# Designing a nanobody against a Bifidobacterium endonuclease

The target is an endonuclease from Bifidobacterium, possibly just one domain of it.

Target sequence: MLDRNWRSRYGELDVVALSPERTVLFVEVKTRRGIRYGVPQEAVTARKQANLRRAGVQWLLAAEHRLSHNGIRFDVISIVVPAGGKPVVRHIREAF

Starting nanobody: EVQLVESGGGLVQAGGSLRLSCVASGIIIKNNVMAWYRQPPGNERDWVATIYKDLGEYADSVKGRFTVSRDNAKNTLYLQMNSLEPEDTATYYCWDNYRQIWGQGTLVTVSS

This is the structural model for those sequences.
């Protein structure tokens, strides 16, 4: 893990990680509790996506984060905790 | 081998326009984080603009006057510079974030 809870003027990056393939991962973690089983979790809005992309670029521009890498990717980890059920975790690679 | 080659610099009068090009070889730039920097004579290298996909960001000093863009078919990054001022005089560098590669630079001189 390269970083977590990193703040920019565009918002906060929840997790910054480097894959074994040297892809820099910007991961948004979403948790919803008490929703009915089977109700779709809200997607990251287009505005939020744009802001996260800008924040990710700002992270890469900082001198302390200058590293050679093979690309960037924006992922979502969705955690749904239904009432009376087990948590469901989904990792959506390249969500946006 | 990865190379970035800037061109399009030159002498221009204040109020004029130039378009800089940065041709990339050895990498495909369409999804890269790419940037333009400039180094005024006797000063440090300053950030000018960044592009990632369709998202462009600009230094306050150039916002509204400069536009960064990319032609994926030509694997080329552009900087359109309008309403040039003498303080825009600098060597302009193209930079690729992925490989941490700089171009050689292209000199822009803006006369009053």
């Amino acid at each position: 893990m390269l970083d977590r809870n990193w703040r920019s003027r565009y918002g906060e990056l929840d997790v910054v990680a480097l894959s074994p393939e040297r892809t820099v991962l910007f991961v948004e973690v979403k948790t919803r509790r008490g929703i009915r089983y089977g109700v779709p979790q809200e997607a990251v809005t287009a505005r939020k996506q744009a802001n996260l992309r800008r924040a990710g670029v700002q992270w890469l521009l900082a001198a302390e984060h200058r590293l050679s890498h093979n690309g960037i990717r924006f992922d979502v980890i969705s955690i749904v905790v239904p009432a009376g059920g087990k948590p469901v975790v989904r990792h959506i690679r390249e969500a946006f | 081998e990865v190379q970035l080659v800037e061109s399009g610099g030159g002498l221009v009068q204040a109020g004029g326009s130039l378009r800089l090009s940065c041709v990339a070889s050895g990498i495909i730039i369409k999804n890269n984080v790419m940037a333009w920097y400039r180094q005024p004579p006797g000063n440090e290298r300053d950030w000018v603009a960044t592009i990632y996909k369709d998202l462009g960001e600009y230094a306050d000093s150039v916002k509204g006057r400069f536009t960064v863009s990319r032609d994926n078919a030509k694997n080329t990054l552009y900087l359109q510079m309008n309403s040039l001022e003498p303080e825009d005089t600098a060597t302009y560098y193209c930079w690729d974030n992925y490989r941490q590669i700089w171009g050689q630079g292209t000199l822009v001189t803006v006369s009053s």

Both chains are numbered sequentially, without an antibody numbering scheme. The target's site centres on a helix carrying R53, R54 and the hydrophobic V57, L60 and L61. Nearby lie strand residues I72 and F74, a loop bearing R9 and Y10, and another running from R66 to G71. The nanobody's CDR2 faces the helix, while CDR3 follows the R66–G71 loop.

Every structure and effect on binding here comes from computation, not experiment. Each trial is compared with the working design, the best so far.

## 1. Replacements N97I and R99I

With N97I and R99I together, predicted affinity decreases sharply, and the complex cannot be modelled confidently. In CDR3, N97 hydrogen-bonds to the target's H69 and L60 backbone, and R99 to its N70 and H69 backbone. Isoleucine side chains cannot make these bonds, a plausible cause, though the two effects cannot be separated.

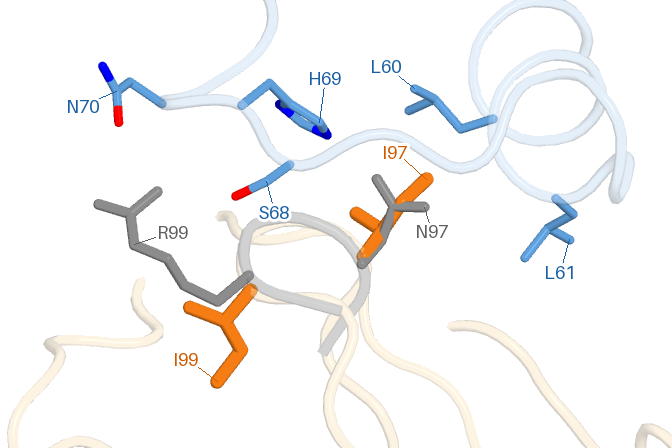
N97I and R99I laid onto the earlier pose near target L60, H69 and N70, with old side chains gray, new ones orange and target residues blue. In every panel, a dashed line is a polar contact in that particular model; the description keeps to bonds found in a majority of the models.

## 2. Replacement Y98Q

Y98Q increases predicted affinity. This CDR3 residue keeps its backbone-to-backbone hydrogen bond with target H69 and still rests against H69 and N70, losing only the touch on G71. A smaller polar side chain may suit this polar loop better than a ring. Q98 enters the working design.

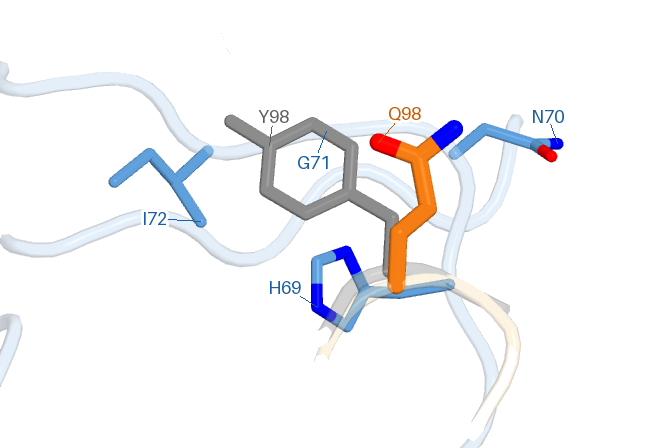
Y98Q beside target H69, N70 and G71.

## 3. Replacement K53Q

K53Q leaves predicted affinity essentially unchanged. The CDR2 lysine has no consistent partner, and glutamine only grazes target R53, so the position seems peripheral. The working design keeps K53.

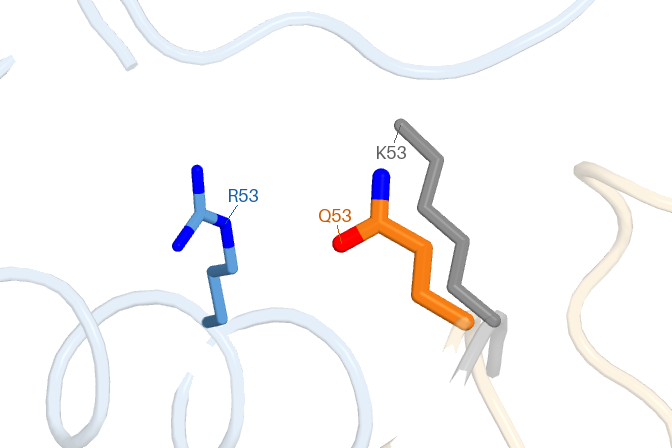
K53Q near target R53.

## 4. Replacement V33L

V33L brings a large decrease in predicted affinity. The CDR1 valine lies against target V57, and leucine reaches L60 as well. An added hydrophobic contact would normally help, so the contacts do not explain the loss.

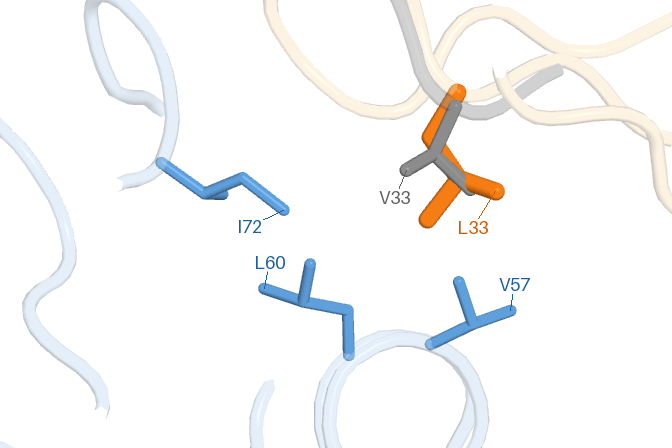
V33L with target V57, L60 and I72.

## 5. Replacement N97W

For N97W, predicted affinity decreases steeply, and no reliable pose emerges. Asparagine bridges the target's L60 backbone and H69 with one small amide. The much larger indole probably cannot fit the same space and bonding geometry.

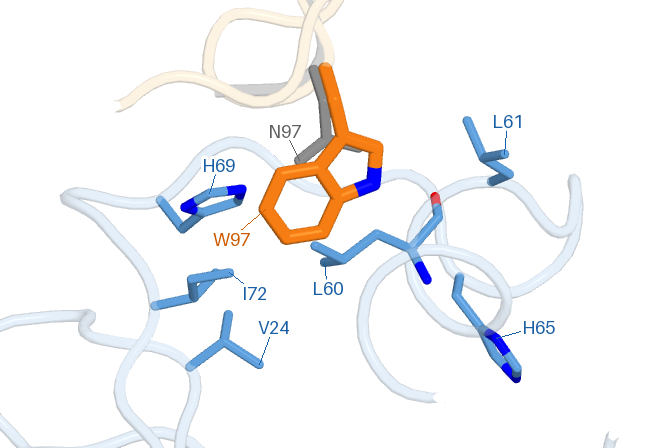
N97W laid onto the earlier pose, near target L60, L61 and H69.

## 6. Replacements T50R and Q100M

Combining T50R and Q100M greatly decreases predicted affinity and leaves the binding mode uncertain. In CDR2, T50 touches target L61; in CDR3, Q100 lies along target R66 to S68 and hydrogen-bonds to the L67 backbone. A long, charged arginine may be unwelcome beside leucine, and methionine lacks glutamine's amide. Either could be responsible.

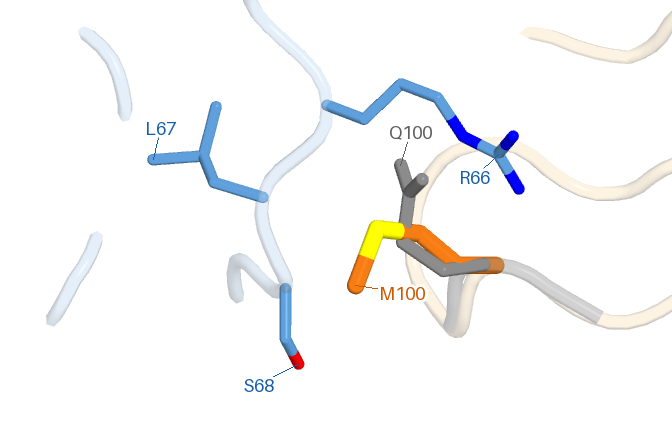
Q100M beside target R66, L67 and S68.

## 7. Replacement N97Y

Predicted affinity decreases markedly with N97Y, again without a trustworthy pose. Tyrosine can hydrogen-bond, but its hydroxyl sits at the far end of a ring, probably too far out to replace asparagine's bonds to target L60 and H69.

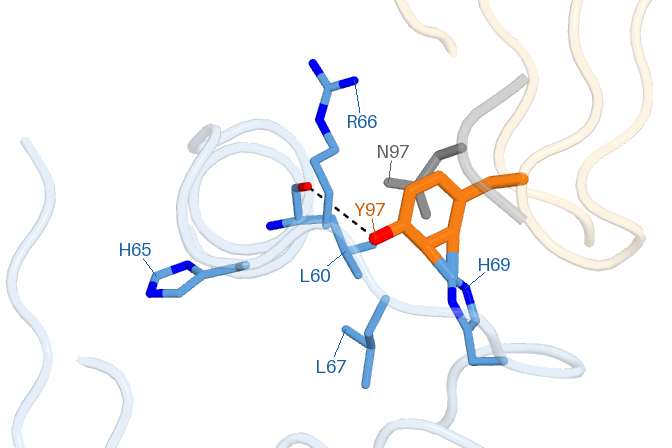
N97Y among target L60, H65 and H69.

## 8. Replacements Y52W and E57M

Y52W and E57M, both in CDR2, together increase predicted affinity. Tryptophan keeps tyrosine's contacts with target V57 and I72 and extends to R53 and F74. Methionine gives up glutamate's salt bridge to target R54 and hydrogen bond to Y10, and instead nestles against Y10, R54 and V57. Framework W47 now meets target L61, while binder V33 loses its packing on target V57.

Broader nonpolar coverage appears to outweigh the lost polar bonds, although neither replacement can be credited alone. Both join the working design.

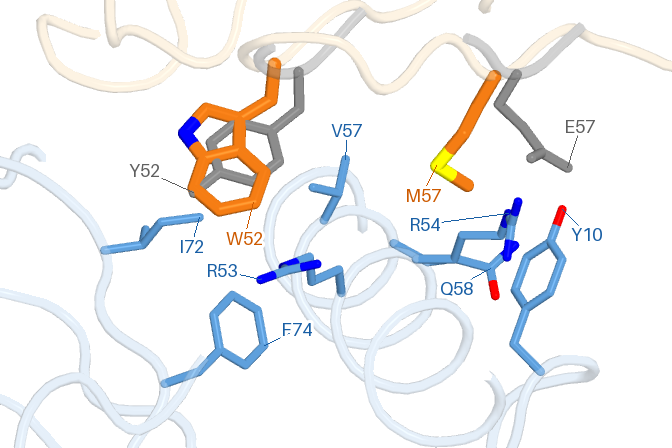
Y52W and E57M with target Y10, R53, R54, V57, I72 and F74.

## 9. Replacement N97H

N97H produces a large decrease in predicted affinity. Yet histidine preserves both hydrogen bonds, to the target's L60 backbone and H69, and also leans on L60. The contacts offer no explanation, though a ring may fit less comfortably than an amide.

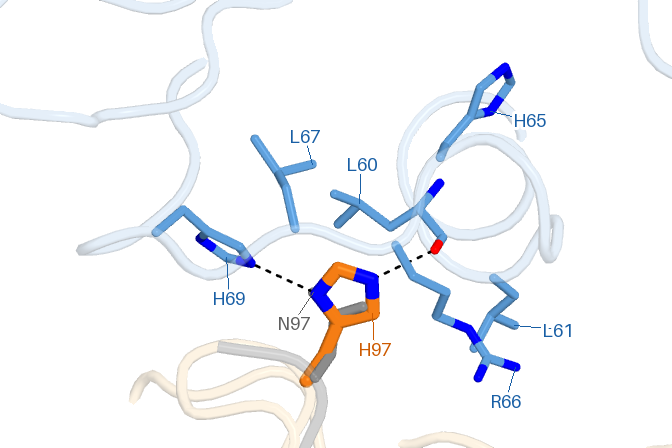
N97H near target L60, L61 and H69.

## 10. Replacement M57K

With M57K, predicted affinity decreases drastically, and the model finds no convincing pose. Methionine lies against target Y10, R54 and V57. Lysine is similarly long but brings a positive charge toward target R54 and R9, making repulsion a likely cause.

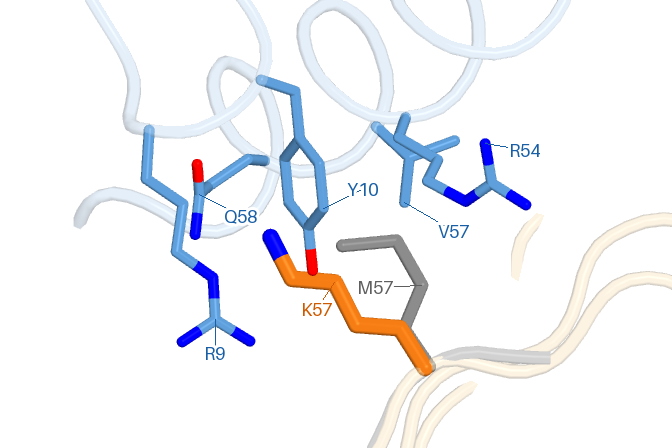
M57K laid onto the earlier pose, near target R9, Y10, R54 and V57.

## 11. Replacement L55F

L55F decreases predicted affinity. Like the CDR2 leucine, phenylalanine rests on target R53 and R54. It also reaches target V57, which binder W52 stops touching, so the ring may be crowding a useful neighbour.

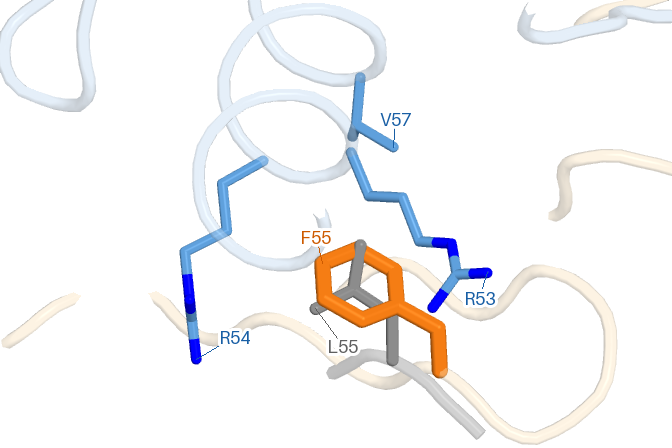
L55F against target R53, R54 and V57.

## 12. Replacement N97V

A steep decrease in predicted affinity follows N97V. Valine touches target L60 but forms neither of asparagine's hydrogen bonds, and new contacts elsewhere do not compensate. Taken with the ring variants, this suggests that the position needs both compactness and polarity.

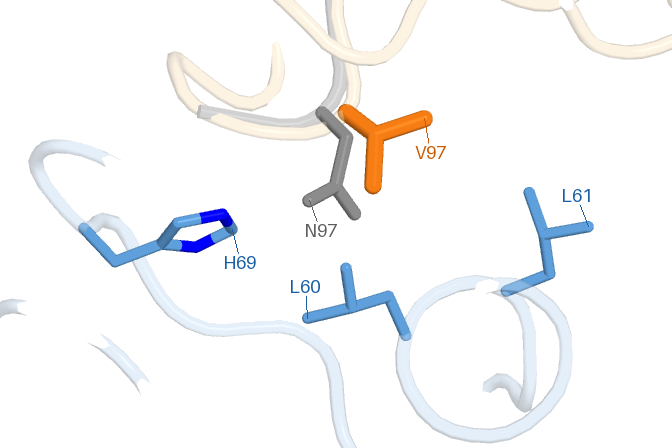
N97V near target L60, L61 and H69.

## 13. Replacement L55R

Under L55R, predicted affinity decreases greatly. Leucine offers a neutral surface to target R53 and R54, whereas arginine loses R54 and puts its charge close to R53, probably causing repulsion. As with phenylalanine, binder W52 loses contact with target V57.

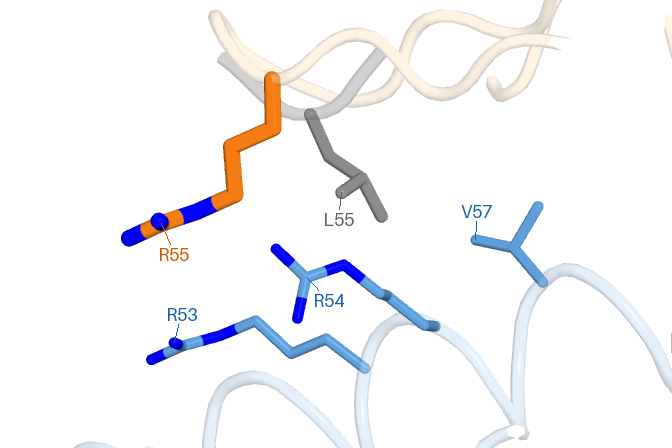
L55R with target R53, R54 and V57.

## 14. Replacement Q98N

Predicted affinity increases with Q98N. The shorter amide retains the backbone hydrogen bond and packing with target H69, while shedding a contact that glutamine makes with G71 in the working design. Binder T50 also gains contact with target V57. A compact side chain may help CDR3 settle, though the contacts give no clear reason. The working design takes N98.

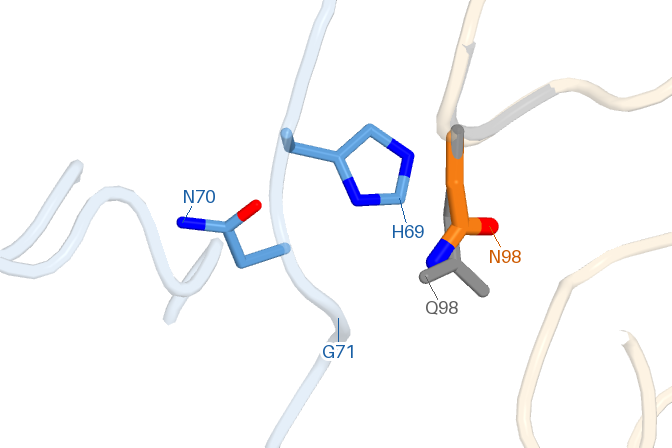
Q98N beside target H69, N70 and G71.

## 15. Replacements L55F and N98G

Pairing L55F with N98G decreases predicted affinity sharply. Phenylalanine touches the same target residues that leucine now does: R53, R54 and V57. Glycine keeps the backbone bond to target H69 but has no side chain to rest on it. Binder K53 gains a salt bridge to target E94, while binder D60 loses one to R9. Since L55F was already unfavorable, glycine's share is uncertain.

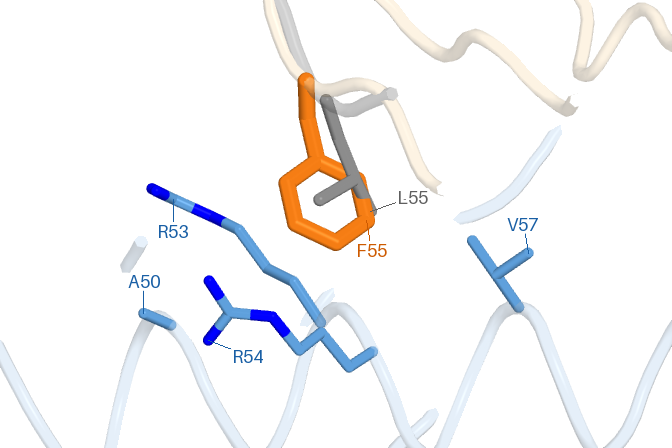
L55F near target R53, R54 and V57.

## 16. Replacement M57N

M57N results in a decrease in predicted affinity. Asparagine touches and hydrogen-bonds to target R54 but no longer reaches Y10 or V57. Methionine's longer nonpolar chain seems worth more here than one polar bond.

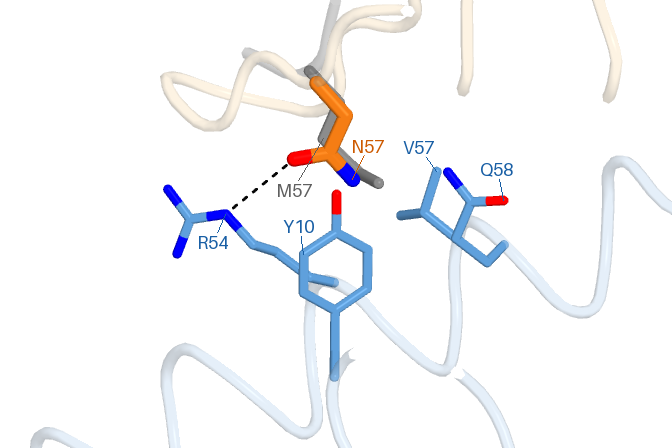
M57N with target Y10, R54 and V57.

## 17. Replacements V33I and Q100E

When V33I accompanies Q100E, predicted affinity decreases. Isoleucine sits against target V57 and I72, which valine now only brushes, and binder T50 shifts from target V57 to L61. Glutamate stays beside target R66 and L67 without forming a salt bridge, and its hydrogen bond goes to the S68 backbone instead of L67. The cost could come from either replacement.

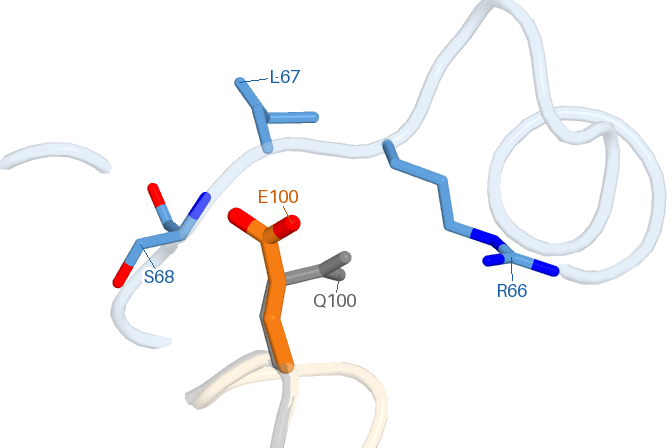
Q100E beside target R66, L67 and S68.

## The resulting design

The best design overall is that of trial 14, carrying Y52W, E57M and Y98N relative to the start. Its predicted affinity is far higher than the starting nanobody's, and its interface is modelled with confidence.

Final sequence: EVQLVESGGGLVQAGGSLRLSCVASGIIIKNNVMAWYRQPPGNERDWVATIWKDLGMYADSVKGRFTVSRDNAKNTLYLQMNSLEPEDTATYYCWDNNRQIWGQGTLVTVSS

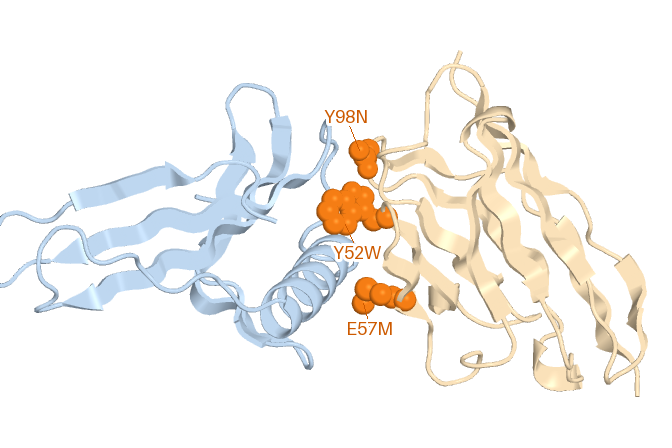
The final complex, with the target pale blue, the binder pale orange and side chains that differ from the start as orange spheres.

## What this target wants from a binder

Around the helix, the predictions favor nonpolar packing from CDR2. Binder W52, supported as a pair with M57, spans target R53, V57, I72 and F74. Flexible M57 covers target Y10, R54 and V57, and medium-sized L55 lies across the two helix arginines. Binder T50 and W47 add contacts with target V57 and L61.

Along the R66–G71 loop, the predictions favor amides. Binder N97 bridges the target's L60 backbone and H69, and every alternative tried fares far worse. At binder position 98, asparagine is preferred to glutamine, and glutamine to tyrosine. Binder Q100 bonds to the target's L67 backbone, though it is never tested alone. Binder Y37 and W95 engage target R66, and D60 pairs with target R9.

The predictions argue against positive charge at binder positions 55 and 57, phenylalanine at 55, a short polar residue at 57, leucine at 33, and rings or hydrophobic side chains at 97. Extra contacts alone do not ensure higher predicted affinity: size and charge must also suit the surroundings.